# Nanobody edits against UPF0235 protein COA94_00010

The starting design is a 123-residue nanobody (VHH) with no reliably modelled position on its target, UPF0235 protein COA94_00010 from a Rickettsiales bacterium.

Target sequence, possibly a single domain: MPKIALKVKAGARQNSINGIIEIDNKPYLKLSIKSSPEKGKANKMIIDFLAKEWGMRKSDLTIISGKTSQYKILHIKEP

Starting nanobody: QVQLQESGGGLVQAGGSLRLSCAASGRTFSLALMGWFRQAPGKEREFVTAINILLDSTNYADSVKGRFTISRDNAKNTAYLQMNSLKPEDTAVYYCAGDAGIRSSMSPDAAYWGQGTQVTVSS

Predicted starting complex, target first:
């Protein structure tokens, strides 16, 4: 069951995938998210944005770690 | 925009080996998914293999499992296909393909394609 690491910049002008960066030999997907960093607002927008970008159902994506941090773990329901 | 360029194709005898390379350039954003398709004359393009570095996953078509190995050098944005124990049925034009994010497994409508490199395996 895939998990990916995210590095999220909240309060951006646009939602975007900004690439992959390695931190301590671990890949992170860099994201910019329009929403403010307040609690569930950014996390909901991340899910909505990635589901649309990847053609997936929102229910297939869950933030399982880092809900209040710029460093998050996203669980992706197995294809 | 991303450009993909294959190299390493050629003529080889059955049982031999070849190594293909696919260099990505442009706005690569370190493409998460890279892979290979092939097309023999008169046949539809078929999936060979893909690697996704974000998911740390590889997939192979049944026809090449155990013989082909995909790898990737992220610093160079280059994918490699090591082809061993080649058979005449492996003869095809090999296309590199790339896609961003997690968009599911590599499919025939991938976002980026190379020009193709001919692999010919003689008996």

All structures and effects on binding are computed, not measured. Numbering is sequential along each chain, without an antibody scheme. Every edit is made in the nanobody, on the baseline, meaning the best design so far.

## Design 1: Phe29Ser and Ile53Leu

Predicted binding after Phe29Ser in CDR1 and Ile53Leu in CDR2 is about unchanged. The first trades an aromatic ring for a small hydroxyl side chain, and the second moves a branch point. The nanobody still lacks a defined placement, and neither edit is kept.

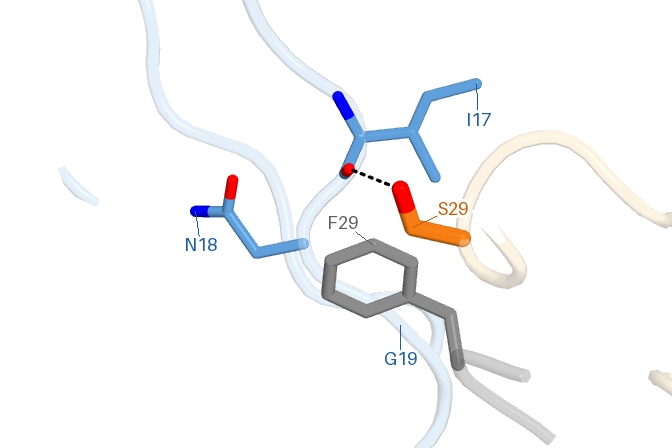
Phe29Ser with target Ile17, Asn18 and Gly19; close-ups show the old side chain in gray, the new one in orange and target residues in blue. Only one of the repeated predictions is pictured each time, with dashes for its possible hydrogen bonds; some don't hold up in repeat predictions, and the text doesn't count them.

## Design 2: Ala32Asp, Leu54Val and Arg103Asn

Versus the baseline, the variant with Ala32Asp (CDR1), Leu54Val (CDR2) and Arg103Asn (CDR3) is predicted to be the weaker binder. It becomes more negative and loses a little hydrophobic bulk. Neither design docks convincingly, so contacts cannot explain the decline. The starting design remains the baseline.

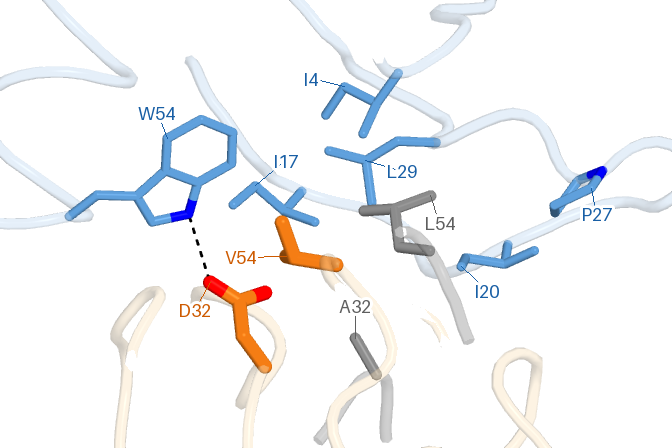
Leu54Val and Ala32Asp with target Ile4, Ile17, Ile20, Leu29 and Trp54.

## Design 3: Phe29Ser and Asp56Leu

The variant with Phe29Ser and the CDR2 edit Asp56Leu is expected to bind better and becomes the baseline. A defined interface appears. Binder Ser29 hydrogen-bonds to the backbone of target Ile17 and rests against the adjacent Asn18, both in a strand. Binder Leu56 lies against target Pro27, whose nonpolar ring plausibly suits leucine better than a charged aspartate.

Phe29Ser brought no gain alongside Ile53Leu in design 1, which suggests that Leu56 matters, perhaps in combination with Ser29.

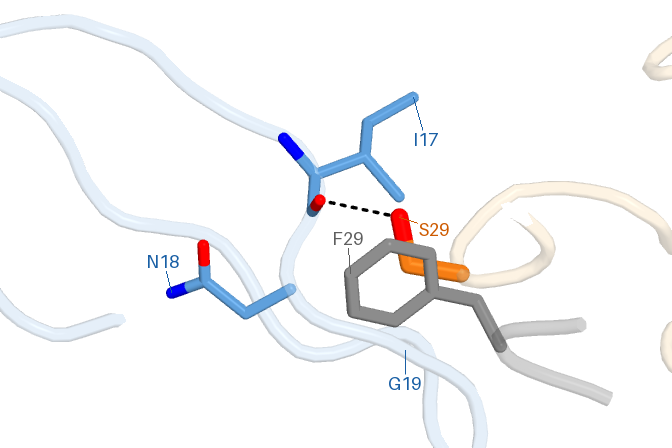
Phe29Ser with target Ile17, Asn18 and Gly19.

## Design 4: Leu56Asp and Ser104Lys

The modelled effect of Leu56Asp with Ser104Lys in CDR3 is to weaken binding. Aspartate replaces the leucine that covered target Pro27. Binder Ser104 only grazed target Glu78, and although lysine could in principle pair with that acid, the variant has no dependable placement. The result fits a need for Leu56, though the lysine may contribute. Both edits are dropped.

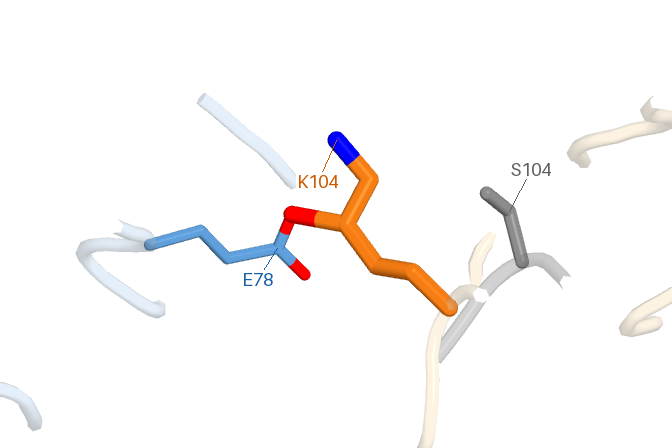
Ser104Lys with target Glu78.

## Design 5: Leu56Phe and Ile102Leu

The variant with Leu56Phe and the CDR3 edit Ile102Leu shows much poorer predicted binding and is discarded. In the baseline, binder Leu56 meets target Pro27, while binder Ile102 sits against the target's helical Trp54 and strand residue Ile76. Both replacements are hydrophobic, yet the docking becomes uncertain. Shape therefore seems to matter at one or both sites: phenylalanine is bulkier, and leucine lacks isoleucine's β-branch, the fork next to the backbone.

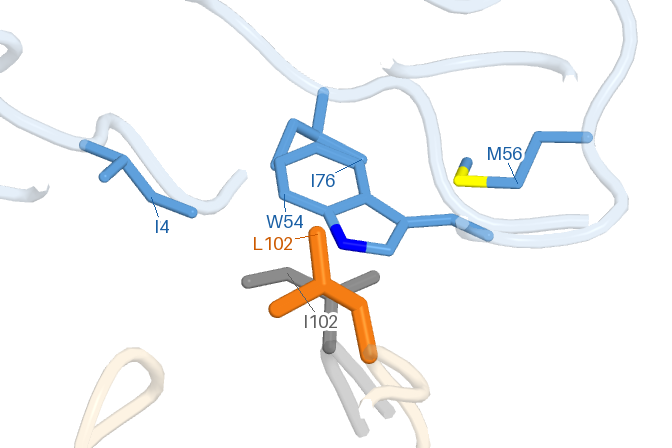
Ile102Leu with target Ile4, Trp54, Met56 and Ile76.

## Design 6: Ala32Pro, Leu54Ala and Ile102Asp

Computed binding after Ala32Pro, Leu54Ala and Ile102Asp is greatly reduced. Binder Ala32 only brushes target Ile20, but binder Leu54 nestles among target Ile4, Ile20 and Leu29, a hydrophobic patch on the strands. Alanine cannot span that patch, aspartate brings charge to the site by target Trp54 and Ile76, and proline constrains CDR1. Any of these could explain why the interface is no longer resolved. The baseline stands.

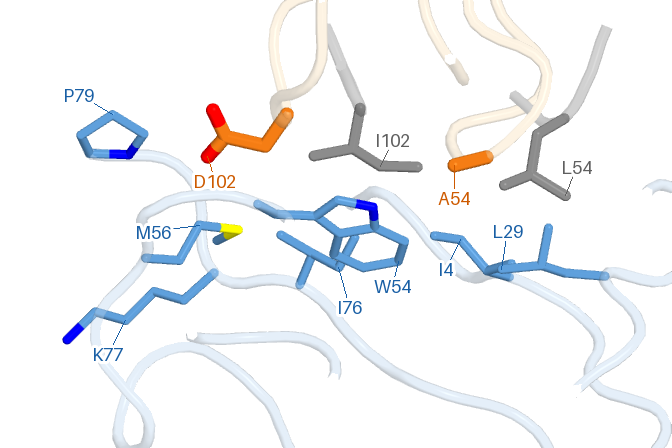
Leu54Ala and Ile102Asp with target Ile4, Leu29, Trp54, Met56 and Ile76.

## Design 7: Ser29Asn, Leu54Ser and Ile102Thr

Against the baseline, the Ser29Asn, Leu54Ser and Ile102Thr variant is predicted to be a far weaker binder. Asparagine changes the geometry of the side chain beside the target's Ile17 backbone. Serine and threonine put hydroxyls where binder Leu54 and Ile102 covered nonpolar surface, and burying such groups without partners is usually costly. No clear binding arrangement survives, and all three edits are dropped.

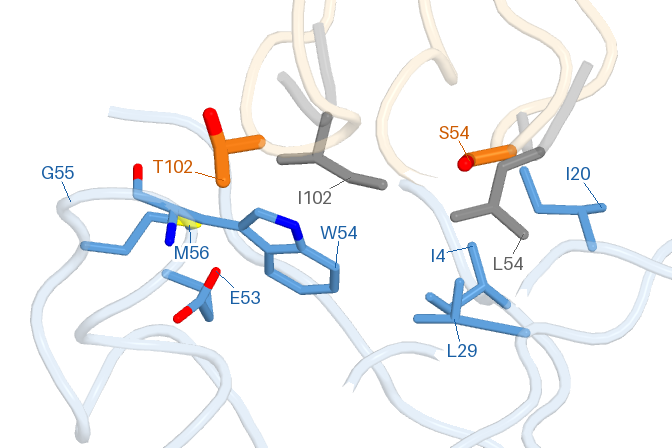
Leu54Ser and Ile102Thr, laid onto the baseline's pose, with target Ile4, Ile20, Leu29, Trp54 and Met56.

## Design 8: Ser29Thr and Ala100Pro

The variant with Ser29Thr and the CDR3 edit Ala100Pro offers no clear gain or loss in predicted binding. Binder Thr29 retains a hydroxyl, the hydrogen bond to the target's Ile17 backbone and the contact with its Asn18. Binder Pro100, like the alanine before it, only skims target Trp54. Both edits appear tolerated, but the baseline is unchanged.

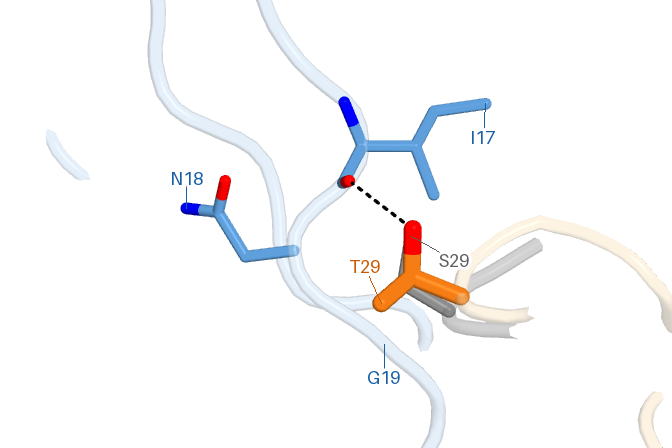
Ser29Thr with target Ile17, Asn18 and Gly19.

## Design 9: Ala32Arg and Leu54Val

In the model, Ala32Arg with Leu54Val weakens binding sharply. Arginine puts a long, charged side chain where alanine just reached target Ile20. Valine is one carbon shorter than leucine and may fall short of the patch formed by target Ile4, Ile20 and Leu29. The nanobody loses its defined placement, and neither edit is retained.

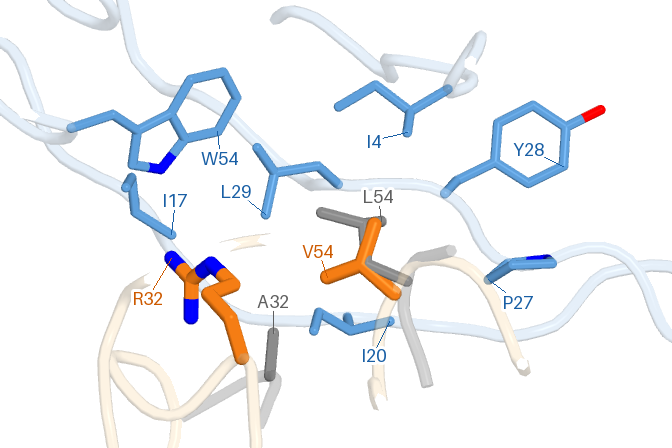
Leu54Val and Ala32Arg, laid onto the baseline's pose, with target Ile4, Ile17, Ile20, Pro27 and Leu29.

## Design 10: Ser30Pro, Leu55Val and Ile102Tyr

The variant with Ser30Pro (CDR1), Leu55Val (CDR2) and Ile102Tyr shows poorer computed binding and is set aside. In the baseline, binder Ser30 leans on target Ile17, and binder Leu55 on Pro2 in a target loop. Proline may distort CDR1, and tyrosine may be too large for the site by target Trp54 and Ile76. With the docking unresolved, these effects cannot be separated from that of shortening Leu55.

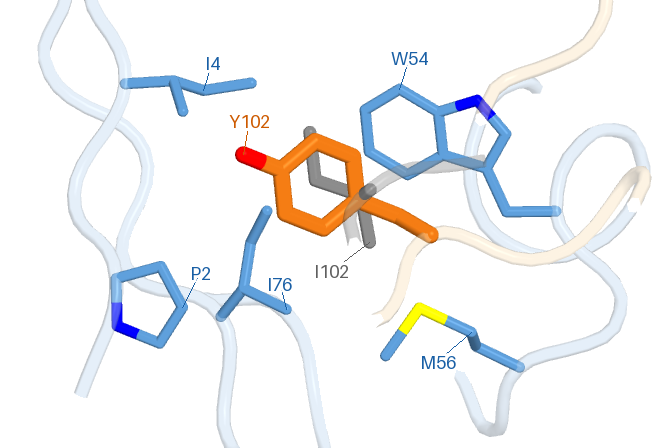
Ile102Tyr with target Pro2, Ile4, Trp54, Met56 and Ile76.

## Design 11: Ser30Trp and Leu54Val

Predicted binding after Ser30Trp and Leu54Val is much reduced, and both are dropped. Tryptophan puts a large ring system where a small serine met target Ile17, and the modelled position becomes unreliable. Valine at binder position 54 has now accompanied a decline with three different sets of partner edits, suggesting that leucine's reach toward target Ile4, Ile20 and Leu29 matters.

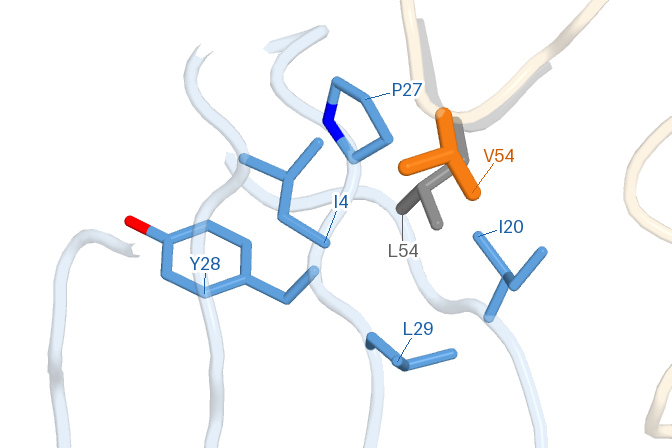
Leu54Val, laid onto the baseline's pose, with target Ile4, Ile20, Pro27, Tyr28 and Leu29.

## Design 12: Leu54Asn and Ser104Asn

Compared with the baseline, the Leu54Asn and Ser104Asn variant is expected to be a much weaker binder. Asparagine resembles leucine in outline but offers a polar amide to target Ile4, Ile20 and Leu29. Since binder Ser104 made only a glancing contact with target Glu78, position 54 is the likelier reason that no settled complex emerges. The baseline is retained.

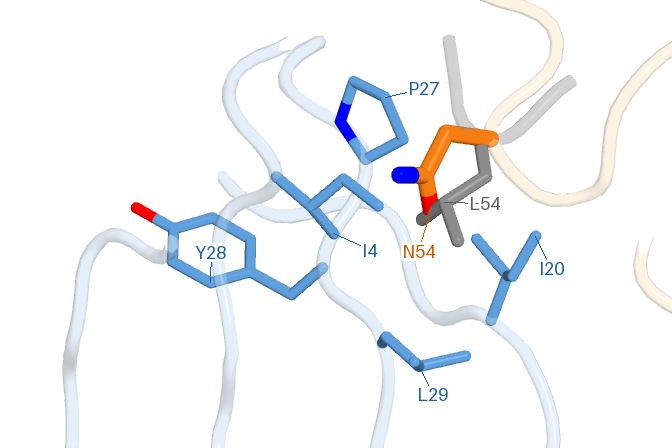
Leu54Asn with target Ile4, Ile20, Pro27, Tyr28 and Leu29.

## Design 13: Ser29Phe, Leu56Gly and Ala100Pro

The Ser29Phe, Leu56Gly and Ala100Pro variant is predicted to bind worse and is dropped. Phenylalanine removes the hydroxyl beside the target's Ile17 backbone, and glycine leaves no side chain to cover target Pro27. The docking is again uncertain. Binder Pro100 was tolerated in design 8, so the other two edits are the more plausible causes.

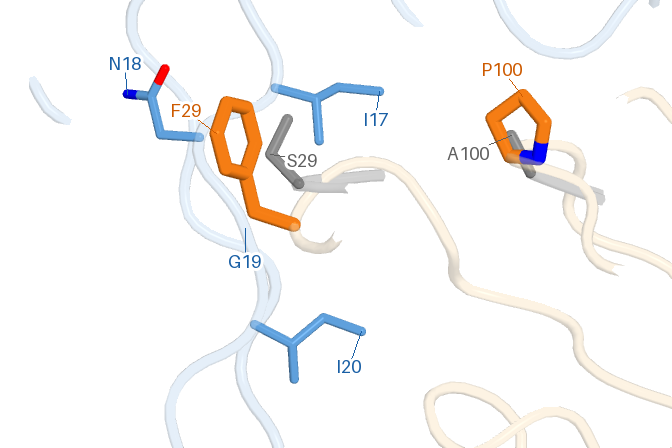
Ser29Phe and Ala100Pro with target Ile17, Asn18, Gly19 and Ile20.

## Design 14: Ile53Val and Leu54Met

The computed effect of Ile53Val with Leu54Met is to weaken binding greatly. Binder Ile53 and Leu54 both contact target Ile20, with Leu54 also reaching target Ile4 and Leu29. Valine trims the first side chain, while methionine makes the second unbranched and more flexible. Both remain nonpolar, so the loss of a defined interface suggests that this patch needs a close fit. Neither edit is kept.

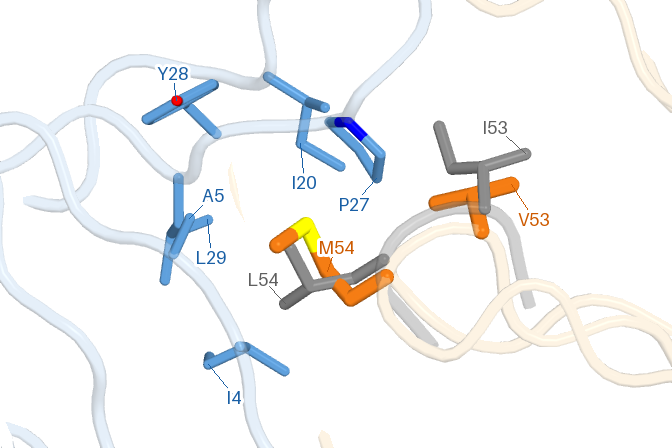
Leu54Met and Ile53Val with target Ile4, Ile20, Pro27, Tyr28 and Leu29.

## Design 15: Ala32Thr and Ile53Leu

The Ala32Thr and Ile53Leu variant shows better predicted binding and becomes the baseline. Binder Leu53 lies against target Ile20 as isoleucine did, while Thr32 has no consistent target contact in place of alanine's faint one with Ile20.

The new contacts arise elsewhere. Binder Ser29 adds a hydrogen bond between its backbone and that of target Gly19, binder Leu55 reaches target Ile4, and framework Arg72 forms a salt bridge with target Glu22. Binder Ser30 leaves target Ile17. The loops may have settled slightly differently, but neither edit can be credited alone.

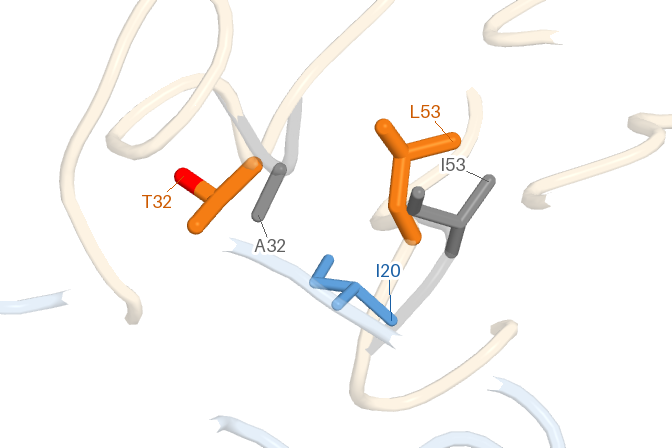
Ile53Leu and Ala32Thr with target Ile20.

## Design 16: Leu53Phe, Leu55Val and Ile102Val

Modelled binding after Leu53Phe, Leu55Val and Ile102Val is improved, and all three enter the baseline. Binder Phe53 presents a broader nonpolar face to target Ile20, and Val55 keeps the contacts with target Pro2 and Ile4. Binder Val102 preserves the β-branch and the contacts with target Trp54 and Ile76, and adds Met56 in a target loop. Binder Leu54 now also meets target Trp54.

Binder Arg72 loses its salt bridge to target Glu22, Asn74 its packing against that residue, and Arg103 its contact with target Met56. A better hydrophobic fit plausibly outweighs these losses. Val55 is evidently acceptable in this setting, despite its presence in design 10.

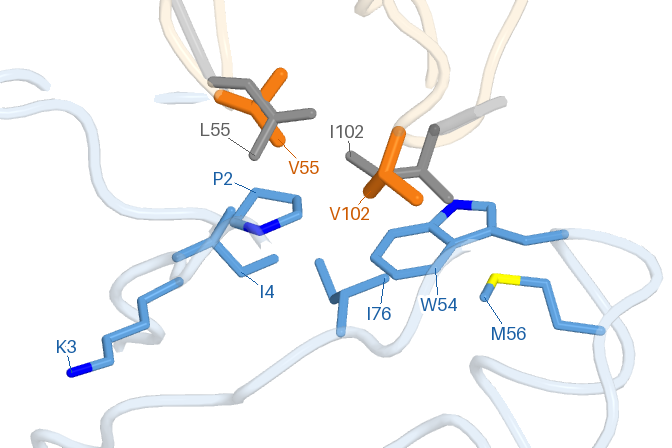
Ile102Val and Leu55Val with target Pro2, Ile4, Trp54, Met56 and Ile76.

## Design 17: Phe53Tyr, Leu56Glu and Gly101Arg

Versus the baseline, the variant with Phe53Tyr, Leu56Glu and the CDR3 edit Gly101Arg is predicted to be a far weaker binder. It adds a hydroxyl beside target Ile20, an acid at target Pro27 and a bulky positive group where glycine scarcely reached target Trp54. Each brings polarity to a largely nonpolar surface, which may be why no reliable placement remains. All three are dropped.

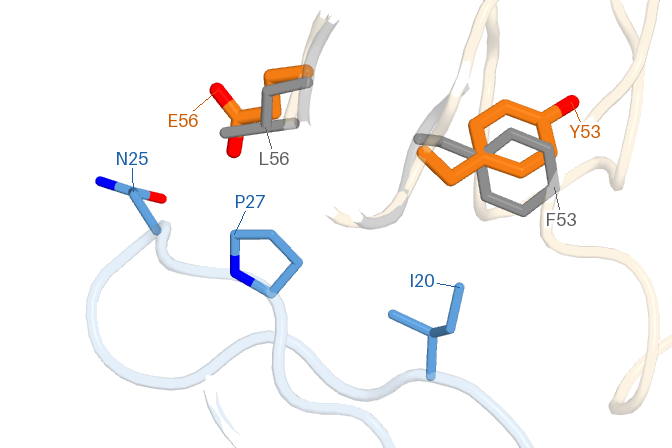
Leu56Glu and Phe53Tyr with target Ile20, Asn25 and Pro27.

## The final design

Design 16 is the best overall, with a confidently modelled interface and far better predicted binding than the start. Its net edits are Phe29Ser, Ala32Thr, Ile53Phe, Leu55Val, Asp56Leu and Ile102Val.

Final nanobody: QVQLQESGGGLVQAGGSLRLSCAASGRTSSLTLMGWFRQAPGKEREFVTAINFLVLSTNYADSVKGRFTISRDNAKNTAYLQMNSLKPEDTAVYYCAGDAGVRSSMSPDAAYWGQGTQVTVSS

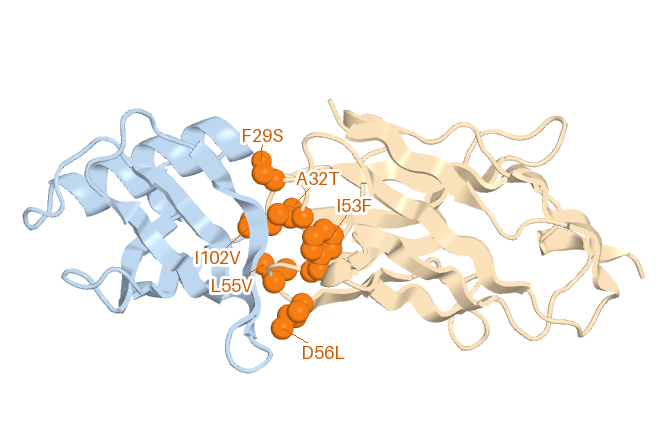
The final complex, with the target in pale blue, the binder in pale orange and side chains that differ from the start as orange spheres.

## What the target wants from a binder

The predictions favor a closely fitted hydrophobic CDR2. At its center, binder Leu54 contacts target Ile4, Ile20, Leu29 and Trp54. Every design replacing it, with Ala, Ser, Asn, Val or Met, has weaker predicted binding, though each carries other edits. Around it, the models favor a large nonpolar residue such as Phe53 against target Ile20, Val55 or Leu55 against target Pro2 and Ile4, and Leu56 against target Pro27. In CDR3, position 102 appears to need a nonpolar, β-branched side chain, with valine in the best design meeting target Trp54, Met56 and Ile76.

The favored polar contacts are few. A small hydroxyl residue at binder position 29, serine or threonine, hydrogen-bonds to the target's Ile17 backbone, and in the final design Ser29 also pairs with the backbone of target Gly19. Framework Asn74 hydrogen-bonds to target Glu22, while the salt bridge from binder Arg72 appears dispensable.

With the caveat that edits were always combined, the predictions argue against charged or polar side chains at binder positions 53, 54, 56 and 102, aromatic rings at 29, 56 and 102, and proline or large residues at 30 and 32.